Student: The target is bacterial 2-dehydro-3-deoxy-D-gluconate 5-dehydrogenase.

Target sequence: MILEKFSLKGKKALITGAARGLGQVMAVGLAEAGADVAGVSHSSDDTETKAKIENMGRKYFSIKADLKKMSEIKRVIKEAVKNLGHIDILVNNSGIIQRAPAEEFTEKDWDDVMDATAKAIFSLSQAAARHMIKRGKGKIINIASLLSFSYVR

Starting binder: DDDNEILGVYLVNVIDIEDDGSIIIYYAKVFKYKKYFKVIKWRDPDDVEEEKPDSMAGVIIDMLQPPN

This is the structural model for those sequences.
Amino acid sequence: MILEKFSLKGKKALITGAARGLGQVMAVGLAEAGADVAGVSHSSDDTETKAKIENMGRKYFSIKADLKKMSEIKRVIKEAVKNLGHIDILVNNSGIIQRAPAEEFTEKDWDDVMDATAKAIFSLSQAAARHMIKRGKGKIINIASLLSFSYVR
Amino acid sequence: DDDNEILGVYLVNVIDIEDDGSIIIYYAKVFKYKKYFKVIKWRDPDDVEEEKPDSMAGVIIDMLQPPN
Repeated sequence: MILEKFSLKGKKALITGAARGLGQVMAVGLAEAGADVAGVSHSSDDTETKAKIENMGRKYFSIKADLKKMSEIKRVIKEAVKNLGHIDILVNNSGIIQRAPAEEFTEKDWDDVMDATAKAIFSLSQAAARHMIKRGKGKIINIASLLSFSYVR
Repeated sequence: DDDNEILGVYLVNVIDIEDDGSIIIYYAKVFKYKKYFKVIKWRDPDDVEEEKPDSMAGVIIDMLQPPN
């Protein structure tokens, strides 16, 4: 379903964490609004996301990368620009999804997850912003999820 | 009711690149409920805007528009 108030026709979007869950919903939503999409996933299979977007008549380019590695962040931006032509929108959504009970996570586990996520978001945002500044337009949306309140209680 | 239980919270910032190379930053707090999301977005914390999209895709599309 395309949102009638907002059109992204002709826009090129890069989104992280696109294979499933909220990232998939957002990637499909960007395509529904008219964008071509490049999606980043690491271990998750994004063929369902690709199929959904291509069935709408939009383009989807799959980029496999471990965003915890700085060298792969540079490659992701290069591949996104190569496939899309340019980047108008970056959505950073590759944060770690907490599905385990909080009592099983140590403070160090939490710190490690947040450190890796922040570094990836910063590096991708910096590279995308440099590209967008040269073009004179672009938007970067950074999303950080928190634990479910009902589960933590 | 169960429809008012907060199921998730997301902190969001948006970096908007202007045509002169300057940057506008705005923020949002997003609450997930059973049937909708609530988005509170602002540049100035004393002047917030609220929207209630019915999907995360709707949240993202709303984020592409800066607050007034």

Tutor: Every structure and binding outcome here is a computed prediction, not an assay result.

Student: The first trial is I15P. Binder I15, in the first strand, shares a backbone hydrogen bond with target I140. Does predicted binding rise?

Tutor: No, it falls sharply. Proline rests against I140 without that bond, the pose shifts, and binder V9 loses its bond to target L146. Proline has no backbone NH, so it probably disrupts the pairing between strands.

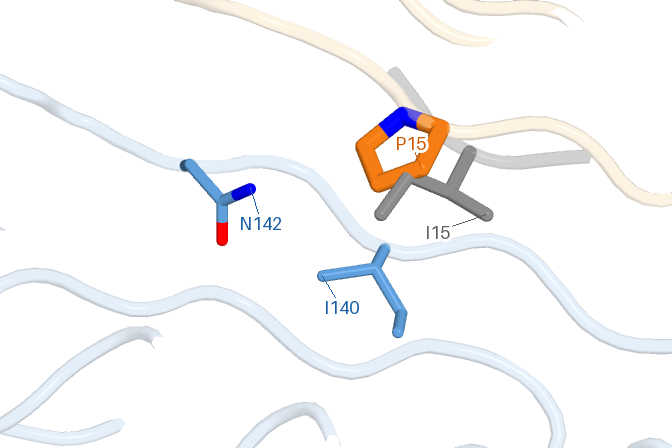
I15P beside target I140 and N142, with the old side chain gray, the new one orange and target residues blue. Each close-up shows one of several predicted models, with close polar atoms joined by dashes; the discussion ignores those that don't recur across predictions.

Student: Binder E5 sits in a loop with no steady target contact. True or false: E5G would boost predicted affinity.

Tutor: False; it stays about level. Glycine finds no partner either, suggesting this side chain matters little. The swap is not kept.

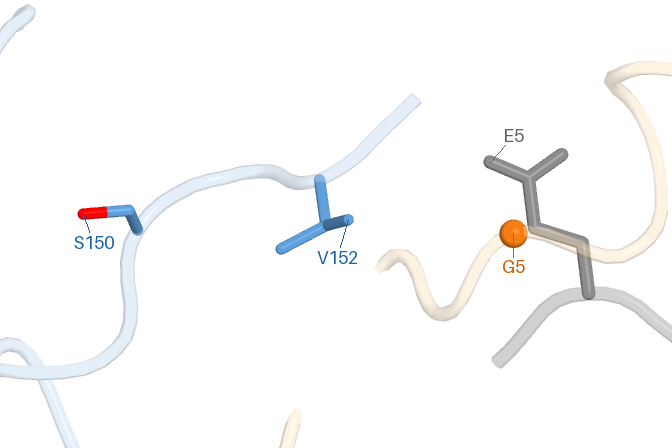
E5G with target S150 and V152.

Student: Binder M63, in the helix, only grazes target I141. Is M63G expected to increase affinity?

Tutor: No, a decrease is expected. Glycine makes no steady contact, and binder I60 loses target I141 while gaining G29. A flexible glycine may weaken the helix and alter how it sits.

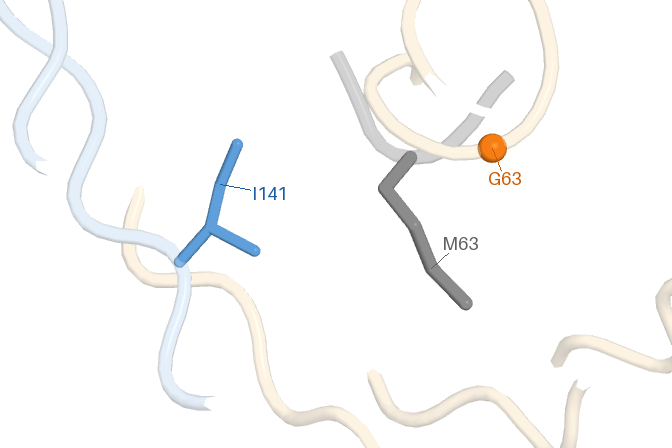
M63G beside target I141.

Student: Next come Y10D, I15M and D19Y. The binder's strand residue Y10 lies against target L22, I143 and S145, while its I15 and loop residue D19 bond to the backbones of target I140 and G136. Is affinity likely gained or lost?

Tutor: Likely lost, by a wide margin. No reliable bound arrangement emerges, so there are no new contacts to read. A charge replacing the aromatic ring beside nonpolar residues could be costly, but no swap is isolated.

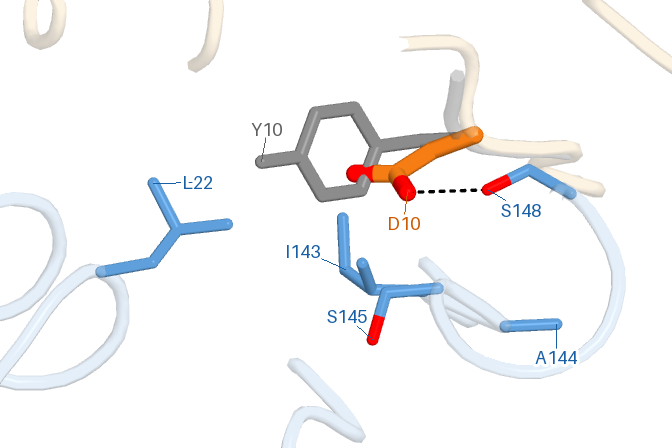
Y10D with target L22, I143 and S145.

Student: With L7E, D19E and D54S, is the binder predicted to become less sticky? Its strand residue L7 and loop residue D54 lack steady contacts, and D19 has that bond to target G136.

Tutor: No, it is predicted to be stickier, and this becomes the best design so far. E7 brushes target S148, E19 keeps the backbone bond, and S54 has no partner. The binder's helix gains contacts with target V25 and G29 but loses L22. No single swap can take the credit.

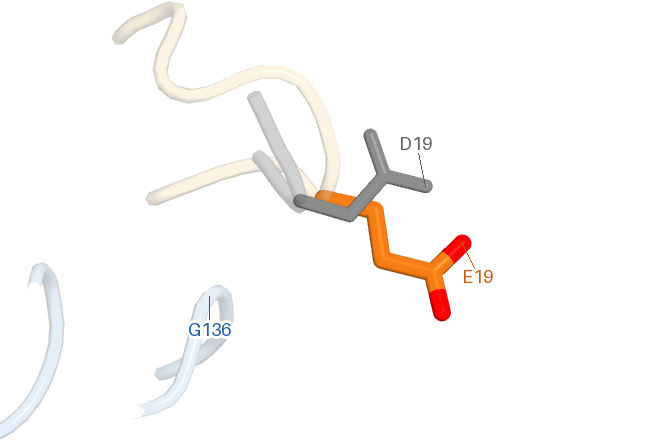
D19E beside target G136.

Student: Building on those three swaps, does predicted binding rise after K35N, at a binder loop position with no lasting target contact?

Tutor: No, it falls. N35 has no partner either. Contacts shuffle elsewhere, with binder M56 losing target M26 and binder F37 gaining target L22, but they don't clearly explain the drop.

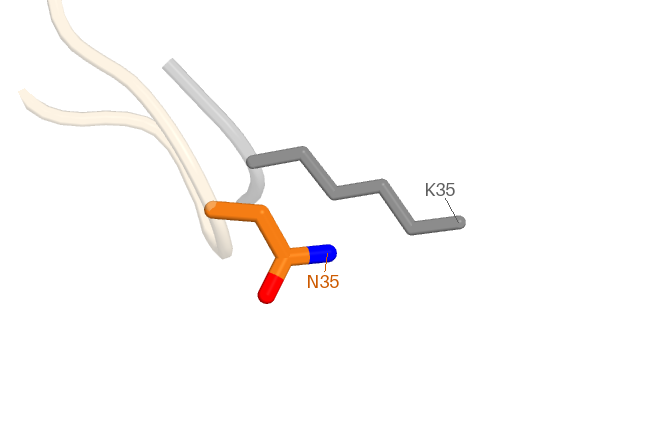
K35N, with the old binder laid onto the new pose and no target residue close enough to draw.

Student: Binder N13, in the first strand, holds target N142 through a backbone hydrogen bond and one additional hydrogen bond. True or false: N13T would boost predicted affinity.

Tutor: False; it goes down. Only the backbone bond survives. Threonine's hydroxyl sits closer to the main chain than asparagine's amide, and probably cannot reach as well.

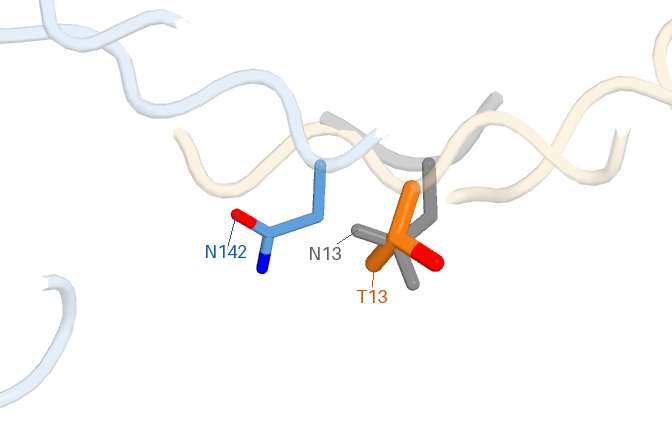
N13T beside target N142.

Student: Binder P53, in the fourth strand, has no steady hold on the target. Is P53F expected to increase affinity?

Tutor: Yes, an increase is expected, and P53F joins the best design so far. F53 makes no steady contact itself. Binder Y10 and V12 regain target I143, which they lost with the three kept swaps, while the helix gives up target V25 and G29. The benefit seems indirect, perhaps from freeing the backbone just ahead of the helix.

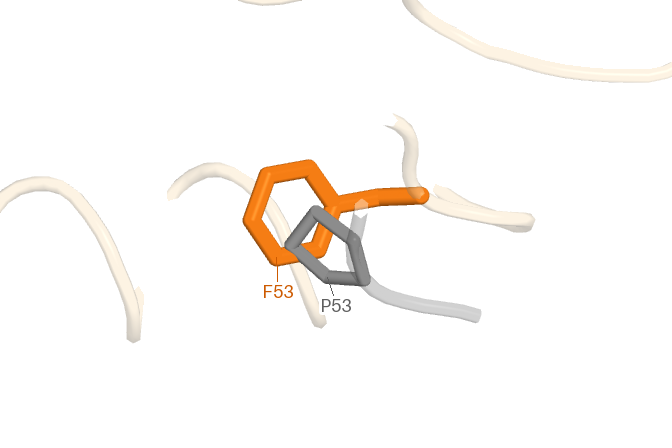
P53F, with no target residue near enough to draw.

Student: On that design, is N13Q likely to gain or lose affinity? Binder N13 still has both bonds to target N142.

Tutor: Likely neither; affinity probably holds, and N13 stays. Glutamine keeps both bonds and also reaches target W110, which apparently adds little.

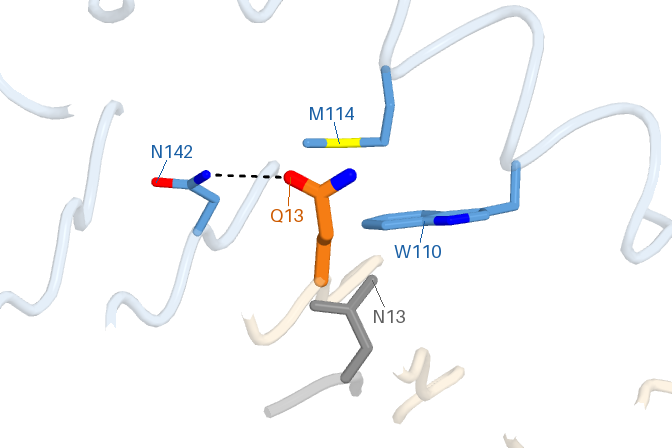
N13Q with target W110, M114 and N142.

Student: Binder M56, in the helix, nestles against target L22 and M26. Does M56R make the modelled binder less sticky?

Tutor: Yes, far less sticky in the prediction. Arginine loses both partners and leans on target V25 instead. This greasy patch probably suits methionine much better than a charged group.

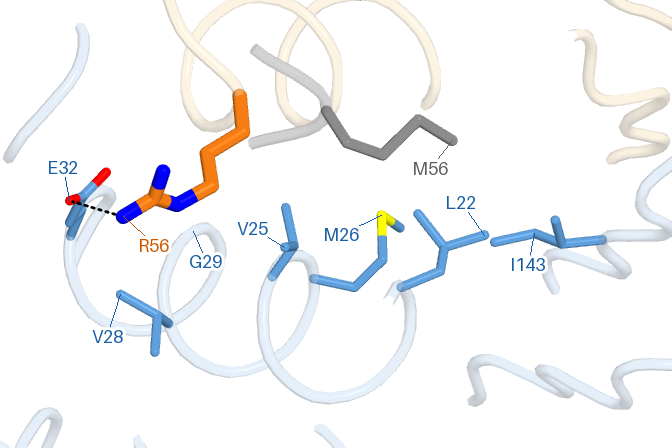
M56R with target L22, V25 and M26.

Student: In the binder's first strand, Y10 touches target L22, I143 and S145, N13 bonds to target N142, and V14 touches target I141. Does predicted binding rise after Y10L, N13E and V14W?

Tutor: No, it falls steeply. Leucine misses L22, although glutamate keeps both bonds and tryptophan still meets I141. Binder L64 also loses its backbone bond to target K139. Shorter reach at 10 or crowding at 14 could contribute, but the effects can't be separated.

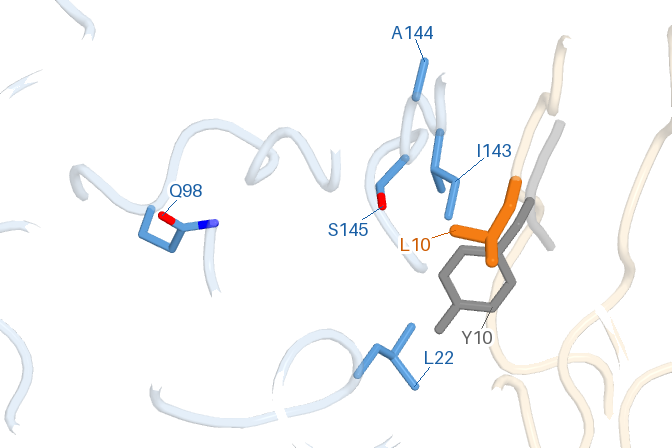
Y10L with target L22, I143 and S145.

Student: Binder I6, in a loop, just skims target Y151. True or false: I6M would boost predicted affinity.

Tutor: False; it stays roughly level, so I6 remains. Methionine skims target F149 instead, seemingly trading one marginal contact for another.

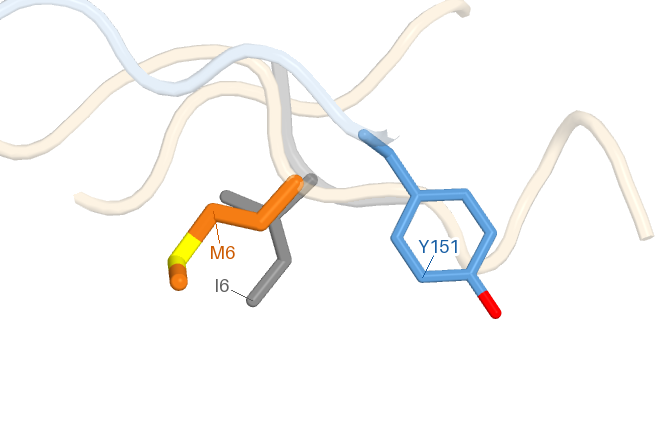
I6M beside target Y151.

Student: Are N13E, I61L and L64I together expected to increase affinity? Binder N13 bonds to target N142. In the binder's helix, I61 touches target L30, and L64 sits among target L8, I89, K139 and I141.

Tutor: No, a decrease is expected. E13 and I64 keep their partners, while L61 moves to target F6, L8 and A33. Binder V14 loses target I141, and binder I17 loses target A129. Leucine and isoleucine differ only in branching, so shape may matter here, though the new charge at 13 could also be responsible.

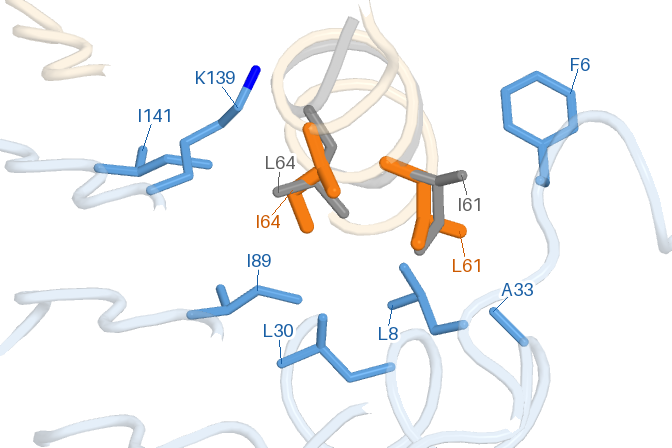
L64I and I61L with target F6, L8, L30, I89 and I141.

Student: Binder V14 touches target I141, while binder I15 and E19 bond to the backbones of target I140 and G136. Is a variant with V14F, I15L and E19F likely to gain or lose affinity?

Tutor: Likely to lose a great deal. Those contacts persist, and F14 also reaches target K139, which loses its packing with binder D16 and its bond to binder L64. That bond also vanishes in the V14W trial, hinting at crowding by large rings, though neither swap is tried alone.

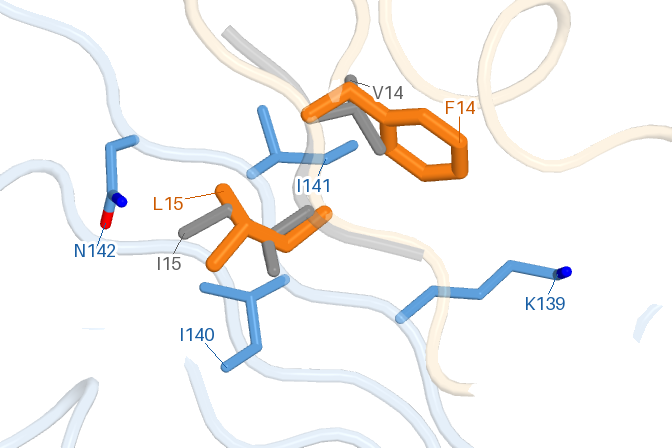
I15L and V14F with target K139, I140 and I141.

Student: With E7L, N13Q and I61D, is the binder predicted to be less sticky? Its E7 now has no steady partner, its N13 bonds to target N142, and its I61 touches target L30.

Tutor: Yes, it is predicted to be much less sticky. L7 finds no partner, and Q13 again keeps both bonds and adds target W110. D61 leaves L30 for a hydrogen bond to target S7, and binder L64 loses target I89. Since N13Q alone is neutral, a charge on the helix's nonpolar face is a likely cause, though reversing L7E may also cost something.

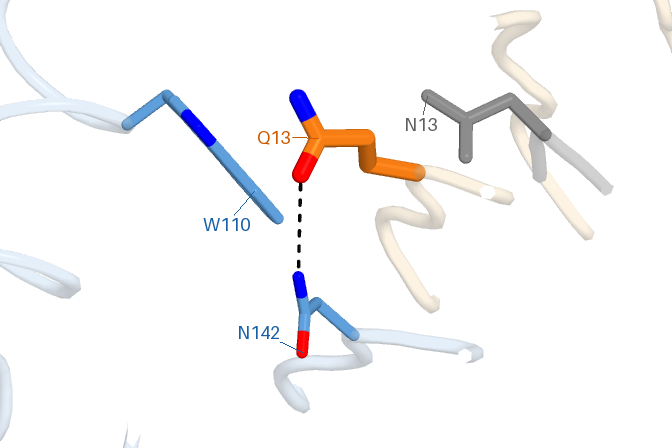
N13Q with target W110 and N142.

Student: In the binder's first strand, G8 has no steady contact, L11 pairs with the backbone of target A144, and N13 bonds twice to target N142. Does predicted binding rise after G8V, L11I and N13Y?

Tutor: No, it falls a long way. V8 lightly brushes target S145, L146 and S148. Both backbone bonds remain, but tyrosine lies against N142 without the additional bond. That loss echoes N13T and may contribute, as may the added bulk at 8.

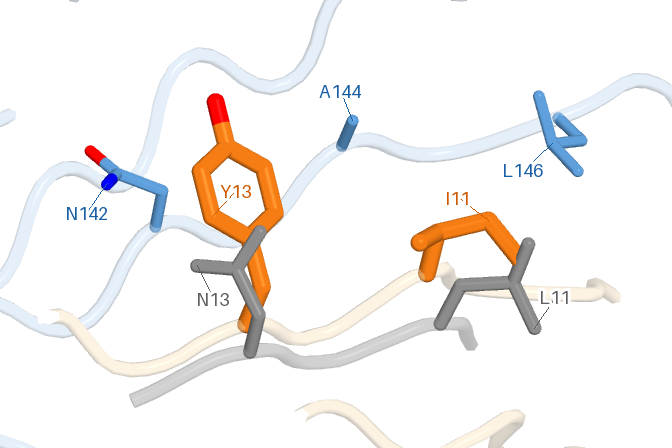
N13Y and L11I with target N142, A144 and L146.

Student: Is N13D alone expected to increase affinity, starting from the same two bonds to target N142?

Tutor: No, little change is expected, and N13 stays. Aspartate closely matches asparagine's shape and keeps both bonds, suggesting that hydrogen bonding matters more here than charge.

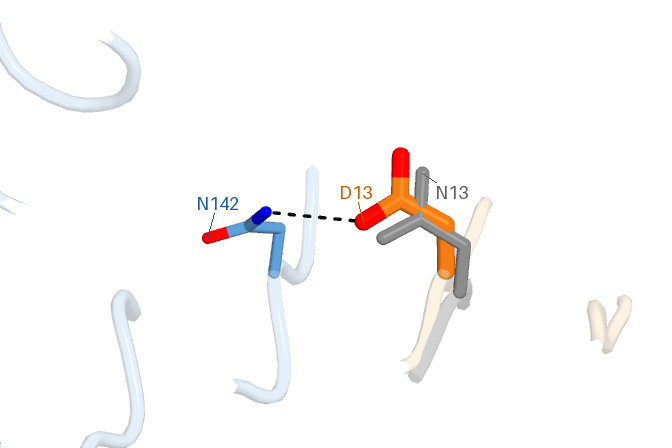
N13D beside target N142.

Student: Binder G8 has no steady partner. Along the same strand, I17 touches target A129, M132 and I133, and in the helix, I60 touches target M26, L30, V91 and I141. Are G8L, I17T and I60A likely to gain or lose affinity?

Tutor: Likely to lose it heavily. Binder L8 gains target S148. T17 keeps its backbone bond to target G138 and adds another hydrogen bond there, but trades its three nonpolar partners for target K137. A60 retains only target M26. Stripping two hydrophobic clusters probably outweighs the new contacts.

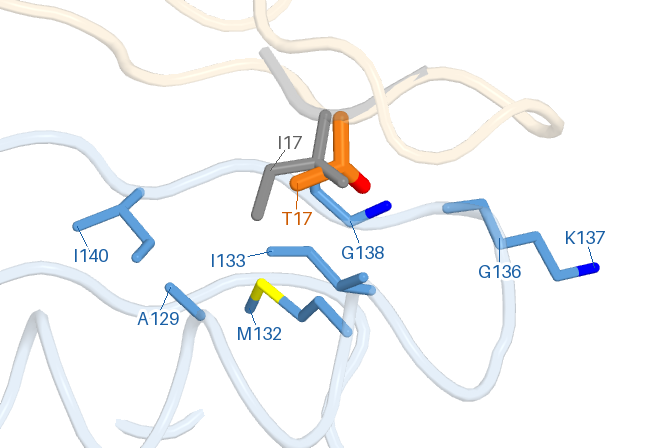
I17T with target A129, M132, I133, K137 and G138.

Student: Which design is best overall?

Tutor: The one carrying L7E, D19E, P53F and D54S, which is predicted to bind far better than the start, with a confidently modelled interface.

Final sequence: DDDNEIEGVYLVNVIDIEEDGSIIIYYAKVFKYKKYFKVIKWRDPDDVEEEKFSSMAGVIIDMLQPPN

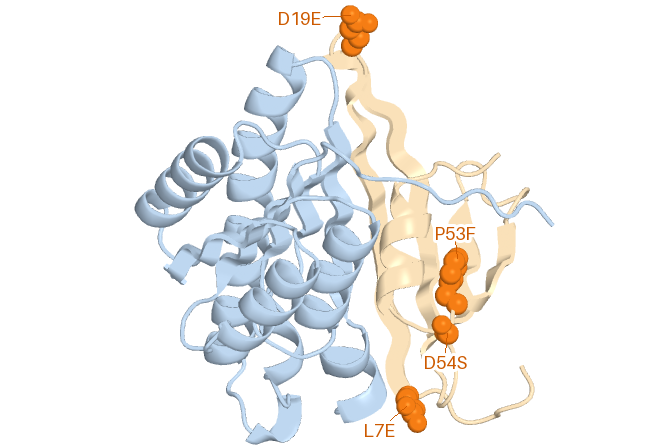
The whole final complex, with the target pale blue, the binder pale orange and side chains that differ from the start as orange spheres.

Student: What does this target want from a binder?

Tutor: The predictions favor an unbroken run of backbone bonds from binder positions 9, 11, 13, 15, 17 and 19 to the target stretch from L146 back to G136. Along it, they favor a side chain like tyrosine at 10 that reaches target L22, and asparagine, glutamine or aspartate at 13 to bond with target N142. Combined swaps suggest a compact nonpolar residue at 14 and a hydrophobic one at 17. Binder D16, never varied, forms a salt bridge with target K139.

On the binder's helix, they favor nonpolar side chains at 56, 60, 61 and 64, covering target L8, L22, M26, L30, I89 and I141. They disfavor proline within the paired strand, glycine in the helix, charge on its contact face and, less certainly, large rings at 14. The predicted gains come from swaps at the edge of the interface or away from it, with these central residues left intact.